Interviewer: The target is a sigma factor from Reyranella, with this sequence: MTISSIALPAAPTPALCRQWYERHDISAAVGLARRHRQLVVDIAASYAANGRPCSDLIAEGQVGLMRAICRFDPDGGFCFEVCAALHVHAAIFDRVRGRAG

The starting minibinder is: MSKLEKLLKEYEKEKKKLNKKLFKLAKQFIKLAKLYNEVSSSGGSKESDEEEKILSKLIDKTEKKMDKPAKDFKKVNKKYKKTKAALKALSQ

Predicted complex (target, then binder):
Amino acid sequence: MTISSIALPAAPTPALCRQWYERHDISAAVGLARRHRQLVVDIAASYAANGRPCSDLIAEGQVGLMRAICRFDPDGGFCFEVCAALHVHAAIFDRVRGRAG
Amino acid sequence: MSKLEKLLKEYEKEKKKLNKKLFKLAKQFIKLAKLYNEVSSSGGSKESDEEEKILSKLIDKTEKKMDKPAKDFKKVNKKYKKTKAALKALSQ
């Protein structure tokens, strides 16, 4: 067995994205969602910085993250985290604007 | 063989051009969304309500501006992947 053929432990984000994108491997999508839960919390907190409870924002951001996972193309020229951040911001903002309206 | 390589390179150039445009619009969207949130959170005046309306319309316009380049990118990327697969098959 060569060094290059040694099995790696948990797959990195680009590998999970490709597993989901090419094979619709649901465990890869779940792994992506779990791995980036903190990304959602951090973005939601940035919209709730004025002391508002952010649990609804987190829930909406999670919908945005799942949207990103479903739509992400690993050959598209962005890293997953950039795509995820945009979708999470968009989903949370839709909630913020509806609340403010 | 060289025709496929040239075509692949043209698709890659178009993908990069569309990505640049989409990235600029995404950054603009996020900046405007955060500004809206700040105005909305500190609001309660007639002026801040009008600012929210203006920002909301600008955000809608920014999102709408993404639609065509995103659709175009998806089409070009599909052609890129098809061409790349064809080139790989010929080299085997």
């Amino acid at each position: 067995m060569t060094i290059s053929s040694i099995a790696l432990p948990a797959a990195p984000t680009p590998a999970l994205c490709r597993q989901w994108y090419e094979r619709h491997d649901i465990s890869a999508a779940v792994g992506l969602a779990r791995r980036h839960r903190q990304l959602v919390v951090d973005i939601a907190a940035s919209y709730a910085a004025n002391g508002r409870p952010c649990s609804d924002l987190i829930a909406e951001g999670q919908v945005g993250l799942m949207r990103a996972i479903c739509r992400f193309d690993p050959d598209g020229g962005f890293c997953f985290e950039v795509c995820a951040a945009l979708h999470v911001h968009a989903a949370i903002f839709d909630r913020v604007r509806g609340r403010a309206g | 063989m060289s025709k496929l390589e040239k075509l692949l390179k043209e698709y890659e150039k178009e993908k990069k051009k569309l990505n640049k445009k989409l990235f600029k619009l995404a950054k603009q969207f996020i900046k405007l969304a955060k500004l809206y949130n700040e105005v909305s959170s500190s609001g309660g005046s007639k002026e801040s309500d009008e600012e929210e309306k203006i920002l909301s319309k600008l955000i809608d316009k920014t999102e709408k501006k993404m639609d065509k380049p995103a659709k175009d990118f998806k089409k070009v990327n599909k052609k890129y992947k098809k061409t790349k697969a064809a080139l790989k098959a010929l080299s085997q």

All structures and outcomes here come from computed predictions of the interface, not from measurements.

The first step changes the binder's N to T at position 37, S to F at position 41 and F to R at position 73. What happens?

Designer: Beforehand, N37 touches target Y47 and V96 and hydrogen-bonds to the Y47 backbone and R52. S41 also bonds to target R52, and F73 rests on target G76. Computed binding goes up, making this the parent, the design that further edits build on. T37 keeps the packing, F41 covers target A48 and A49, and R73 bonds to the G76 backbone and touches target F78. The added loop contacts may outweigh the lost hydrogen bonds, though no edit is isolated.

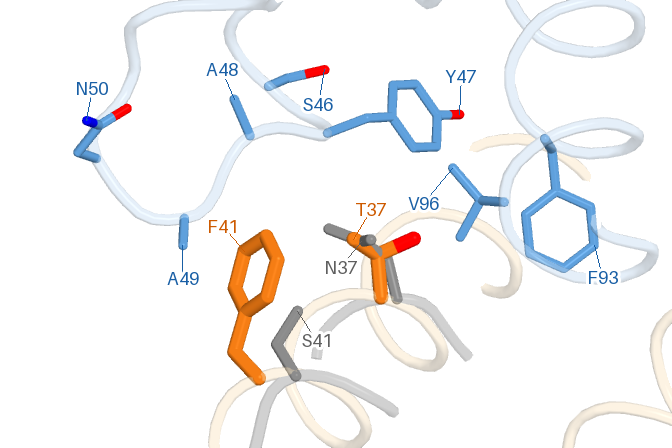
N to T at position 37 and S to F at position 41 near target Y47, A48 and A49, with old side chains gray, new ones orange and target residues blue. Dashes in these pictures mark polar contacts in a single prediction; only those that persist from model to model count as bonds in the text.

Interviewer: What about F to Y at position 23, A to V at position 33 and D to E at position 60?

Designer: F23 touches target F78 and V82, A33 sits against target Y47 and F93, and D60 forms a salt bridge with target R97. This step is expected to hurt, so the parent stays. Those contacts survive, and Y23 bonds to the target's C79 backbone, but binder F29 loses target H89 and F93. Perhaps the bulkier valine displaces neighboring packing.

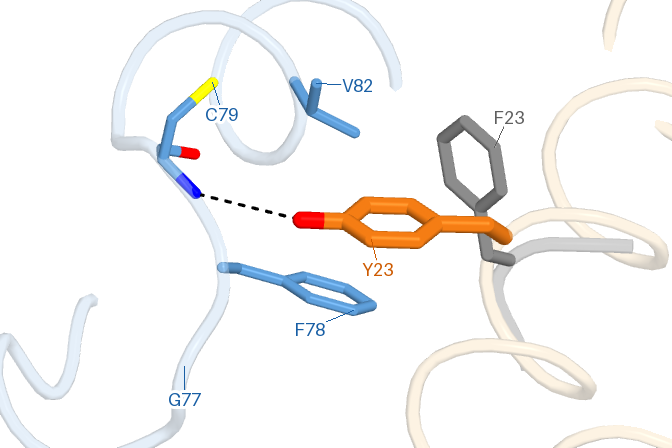
F to Y at position 23, beside target F78, C79 and V82.

Interviewer: And F to Y at position 29, I to V at position 59 and N to R at position 77?

Designer: F29 contacts target H89, A90 and F93, I59 also meets F93, and N77 hydrogen-bonds to target D73. Computed binding is about level, and the parent remains. Y29 lies on target L86 and A90, and V59 keeps F93. R77 pairs with target D73 and D75 while binder K81 loses its D73 bridge, so gains and losses may cancel.

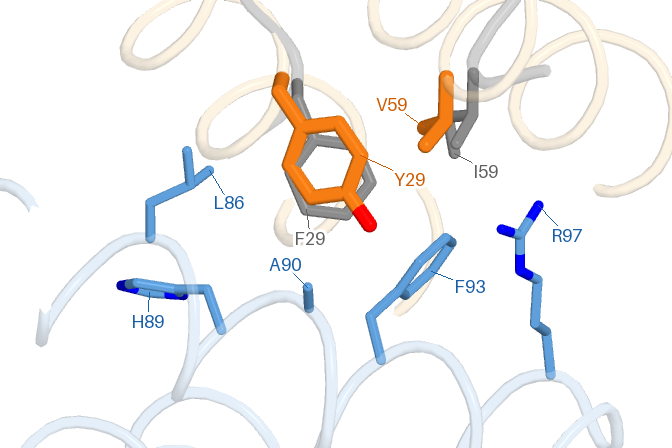
F to Y at position 29 and I to V at position 59, near target L86, A90 and F93.

Interviewer: How about F to E at position 41, D to L at position 60 and E to D at position 63?

Designer: F41 covers target A48 and A49. Both acids pair with target R97, with E63 also near target D94, a like charge. The variant is far inferior by the score and is dropped. It has no reliable placement, but leucine cannot form a salt bridge, which may contribute.

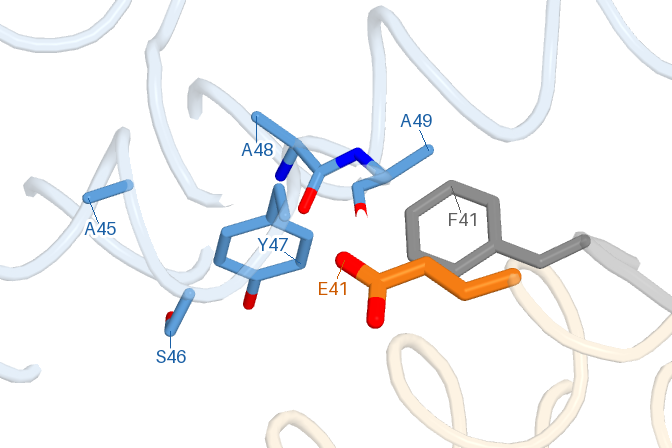
F to E at position 41, by target Y47, A48 and A49.

Interviewer: What follows from F to T at position 23, K to L at position 34 and I to A at position 59?

Designer: F23 contacts target F78 and V82, K34 grazes target S46, Y47 and H89, and I59 meets target F93. Computed binding goes up sharply, and all three edits enter the parent. L34 settles against the residues lysine only grazed, T23 has little contact, and A59 retains F93. Binder D60 gains a bridge to target R99. Leucine plausibly suits that partly aromatic patch better than a charge does, though the two smaller residues may also improve the fit.

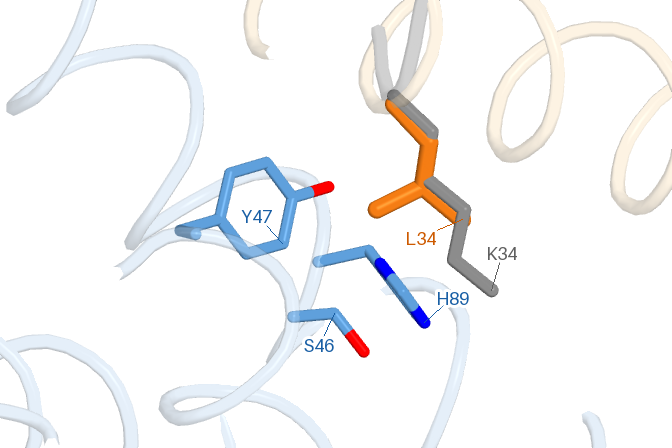
K to L at position 34, beside target S46, Y47 and H89.

Interviewer: What of L to I at position 34, A to E at position 59 and D to S at position 60?

Designer: L34 occupies that patch, A59 touches target F93, and D60 bridges target R97 and R99. These edits are expected to hurt greatly and are discarded. The arrangement is uncertain, but placing a charge against F93 while removing the arginines' partner could be costly.

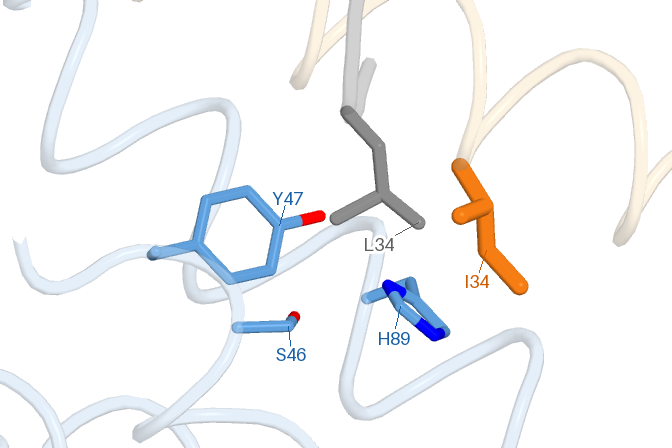
L to I at position 34, near target S46, Y47 and H89.

Interviewer: And N to W at position 19, S to D at position 56 and R to F at position 73?

Designer: N19 bonds to the target backbone at G76 and G77, S56 bonds to target R97, and R73 brushes target G76 and F78. Computed binding goes down steeply, so the parent stands. W19 lies on target F78 and V82, D56 bridges target R97 and R99, and F73 touches G76. These gains may not repay the loss of asparagine's backbone bonds.

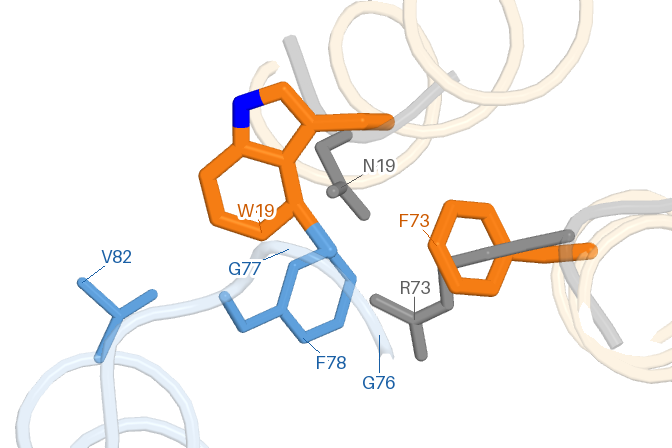
N to W at position 19 and R to F at position 73, around target G76, G77 and F78.

Interviewer: How do I to G at position 30, A to V at position 59 and D to Q at position 60 fare?

Designer: I30 leans on target H89, A59 on target F93, and D60 pairs with target R97 and R99. By the score, this is far inferior and is set aside. No dependable complex emerges. Glycine may weaken both packing and helix, and glutamine lacks the negative charge.

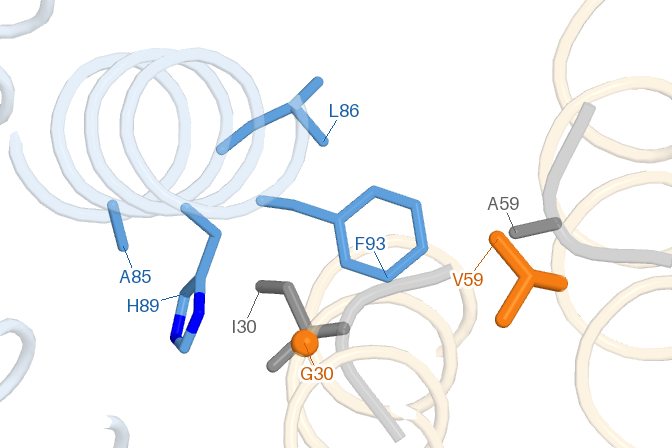
I to G at position 30 and A to V at position 59, by target H89 and F93.

Interviewer: What about T to F at position 37, M to V at position 66 and K to I at position 81?

Designer: T37 touches target Y47, M66 reaches target L86, and K81 bonds to target Y21 and bridges D73 and D75. The step is expected to hurt badly and is not kept. F37 adds target A48, but binder F41 loses it. V66 makes no lasting contact, and I81 merely touches D75. Lost reach and charge pairing are plausible causes.

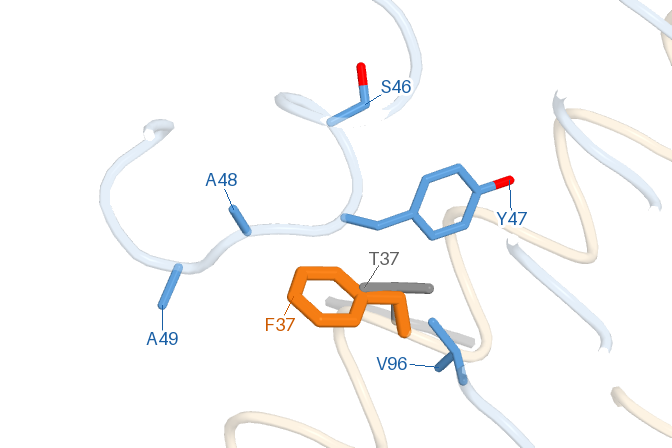
T to F at position 37, near target Y47 and A48.

Interviewer: And L to K at position 22, A to Y at position 59 and N to I at position 77?

Designer: L22 skims target F78, A59 meets target F93, and N77 bonds to target D73. Computed binding goes far down, leaving the parent in place. The new contacts are unclear, though tyrosine may crowd F93 and isoleucine cannot supply that hydrogen bond.

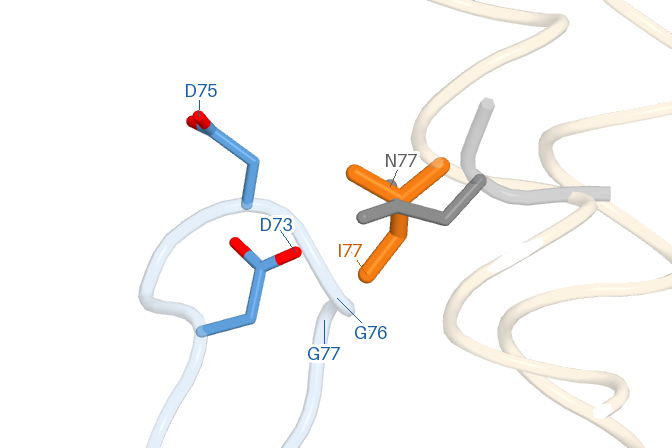
N to I at position 77, laid onto the parent's pose near target D73 and D75.

Interviewer: What happens with I to V at position 30, A to V at position 33 and S to H at position 56?

Designer: I30 contacts target H89, A33 target Y47 and F93, and S56 target R97. The result is far inferior by the score and is dropped. The binder cannot be placed reliably. Valine at 33 again accompanies a loss, suggesting limited room there.

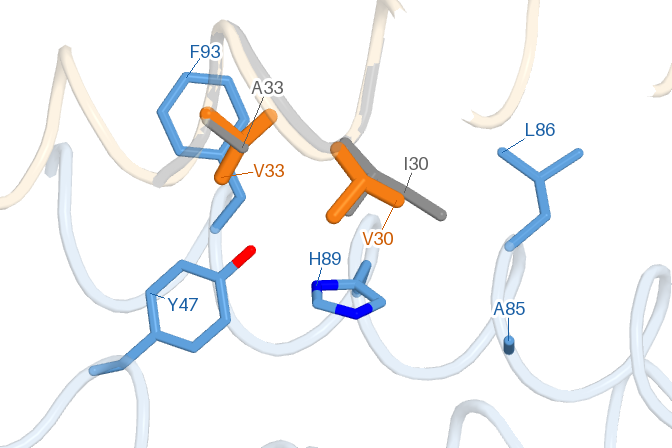
I to V at position 30 and A to V at position 33, laid onto the parent's pose by target Y47, H89 and F93.

Interviewer: How about T to N at position 23, Y to Q at position 36 and S to Y at position 56?

Designer: T23 grazes target F78 and V82, Y36 spans target F93, V96 and R97, and S56 bonds to R97. The combination is expected to hurt severely, so the parent holds. Without a trustworthy structure, losing the broad ring at 36 is only a possible explanation.

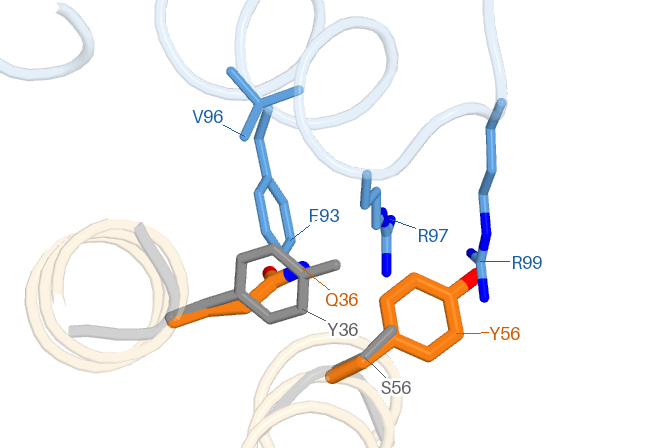
Y to Q at position 36 and S to Y at position 56, laid onto the parent's pose near target F93, V96 and R97.

Interviewer: What of F to Y at position 29, N to Q at position 77 and K to R at position 81?

Designer: F29 covers target L86, A90 and F93. N77 and K81 engage target D73 and D75, with K81 also bonding to target Y21. The score is roughly tied, and the parent stays. Y29 keeps the packing, Q77 touches only D75, and R81 preserves both salt bridges. Retaining the ring and the charge seems sufficient.

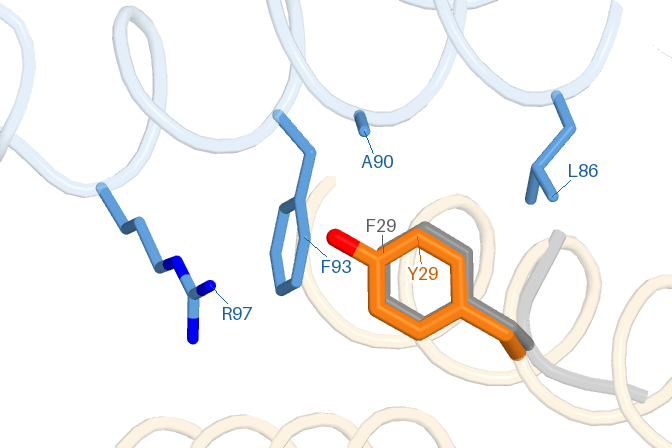
F to Y at position 29, beside target L86, A90 and F93.

Interviewer: And Q to E at position 28, F to Y at position 29 and F to N at position 41?

Designer: Q28 has no consistent partner, F29 covers the same patch, and F41 touches target Y47, A48 and A49. Computed binding hardly moves, so the parent is retained. E28 stays unengaged, Y29 preserves the packing, and N41 touches only A49. A ring at 41 appears dispensable.

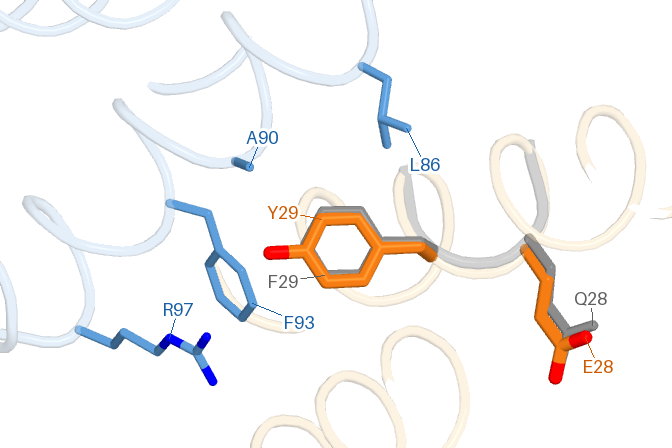
F to Y at position 29 and Q to E at position 28, with target L86, A90 and F93.

Interviewer: What comes of N to I at position 19, A to V at position 26 and L to F at position 34?

Designer: N19 bonds to target G76 and G77, A26 touches target L86, and L34 meets target S46, Y47 and H89. This is far inferior by the score and is discarded. V26 and F34 keep those partners, while I19 touches target G77 and F78 without hydrogen bonds. The missing bonds or added bulk could be responsible.

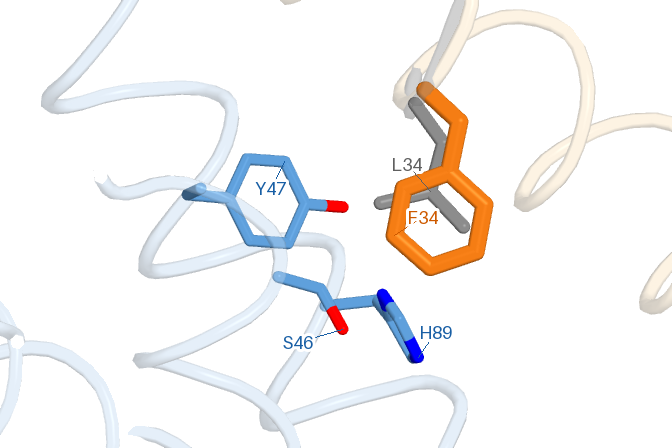
L to F at position 34, by target S46, Y47 and H89.

Interviewer: How do N to D at position 19, I to P at position 30 and D to F at position 60 fare?

Designer: N19 holds the target's G76 and G77 backbone, I30 touches target H89, and D60 bridges target R97 and R99. Computed binding goes down heavily, and the parent remains. No convincing placement results. Proline probably disrupts the first helix, and phenylalanine cannot form salt bridges.

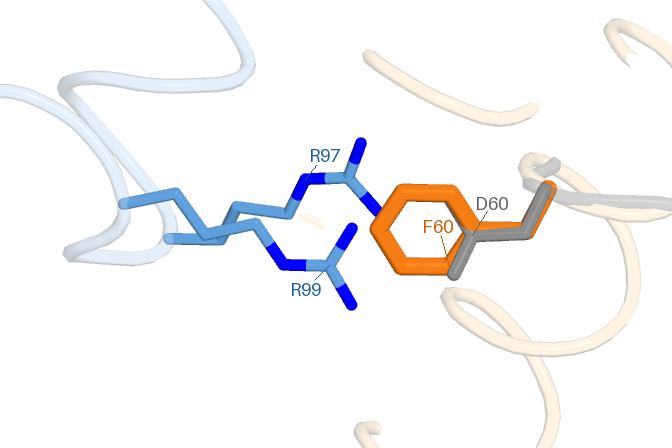
D to F at position 60, laid onto the parent's pose near target R97 and R99.

Interviewer: And N to E at position 19, A to T at position 26 and L to Y at position 34?

Designer: N19 bonds to that same backbone, A26 meets target L86, and L34 contacts target S46, Y47 and H89. The edits are expected to hurt greatly and are left behind. Contacts are unresolved, but all three residues grow, so crowding is possible.

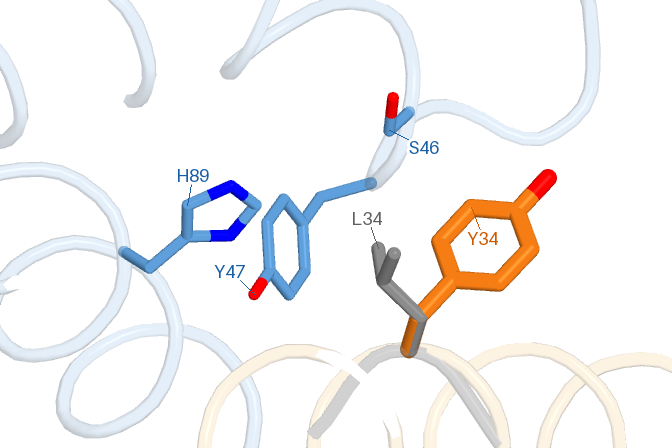
L to Y at position 34, laid onto the parent's pose by target S46, Y47 and H89.

Interviewer: What about K to R at position 15, L to I at position 34 and N to Y at position 77?

Designer: K15 bonds to the target's D75 backbone, L34 covers target S46, Y47 and H89, and N77 bonds to target D73. Computed binding goes down, and the parent stands. R15 just brushes target G77, I34 keeps only S46, and Y77 touches D75 without bonding to D73. Isoleucine's branching may fit less well, though the lost hydrogen bonds could matter too.

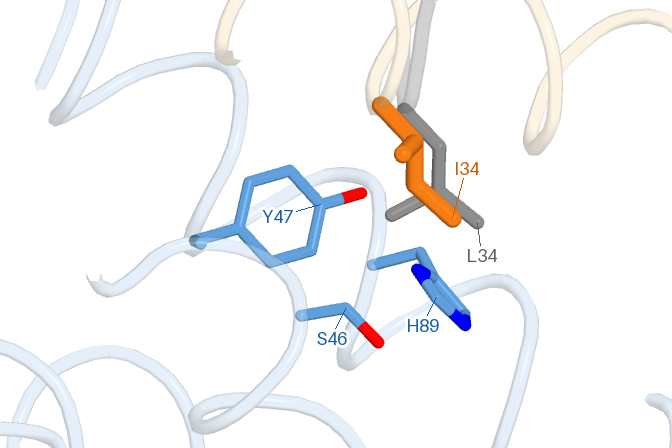
L to I at position 34, beside target S46, Y47 and H89.

Interviewer: Which design is best overall?

Designer: The one carrying the edits of the first and fifth steps, far superior to the start by the score and with a confidently predicted interface: MSKLEKLLKEYEKEKKKLNKKLTKLAKQFIKLALLYTEVSFSGGSKESDEEEKILSKLADKTEKKMDKPAKDRKKVNKKYKKTKAALKALSQ

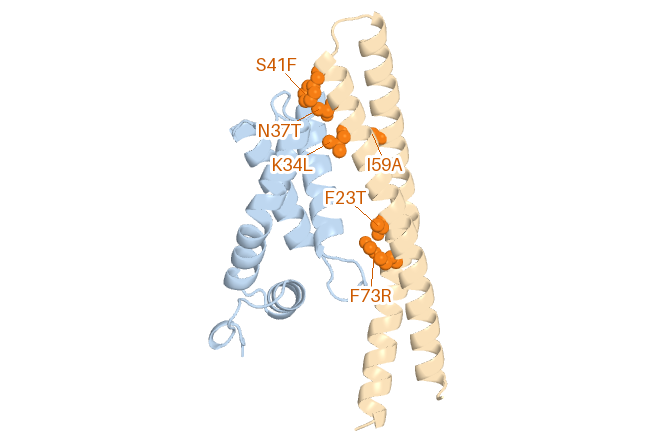
The final complex, with the target pale blue, the binder pale orange and side chains that differ from the start as orange spheres.

Interviewer: What does this target want from a binder?

Designer: The predictions favor a closely fitted nonpolar center against target Y47, L86, H89 and F93. On the binder, that means L34, F or Y at 29, I30, aromatic Y36, long M66, and small residues at 26, 33, 37 and 59. Around it, they favor N19 and K15 for the target's loop backbone, S56 and acidic D60 for its arginines, and N77 with K or R at 81 for its D73 and D75. Position 41 accepts F or N.

Because the edits come in groups, each preference is an inference. The predictions argue against crowding the small positions, replacing L34, putting glycine or proline at 30, and giving up the hydrogen bonds at 19 or the charges at 60 and 81.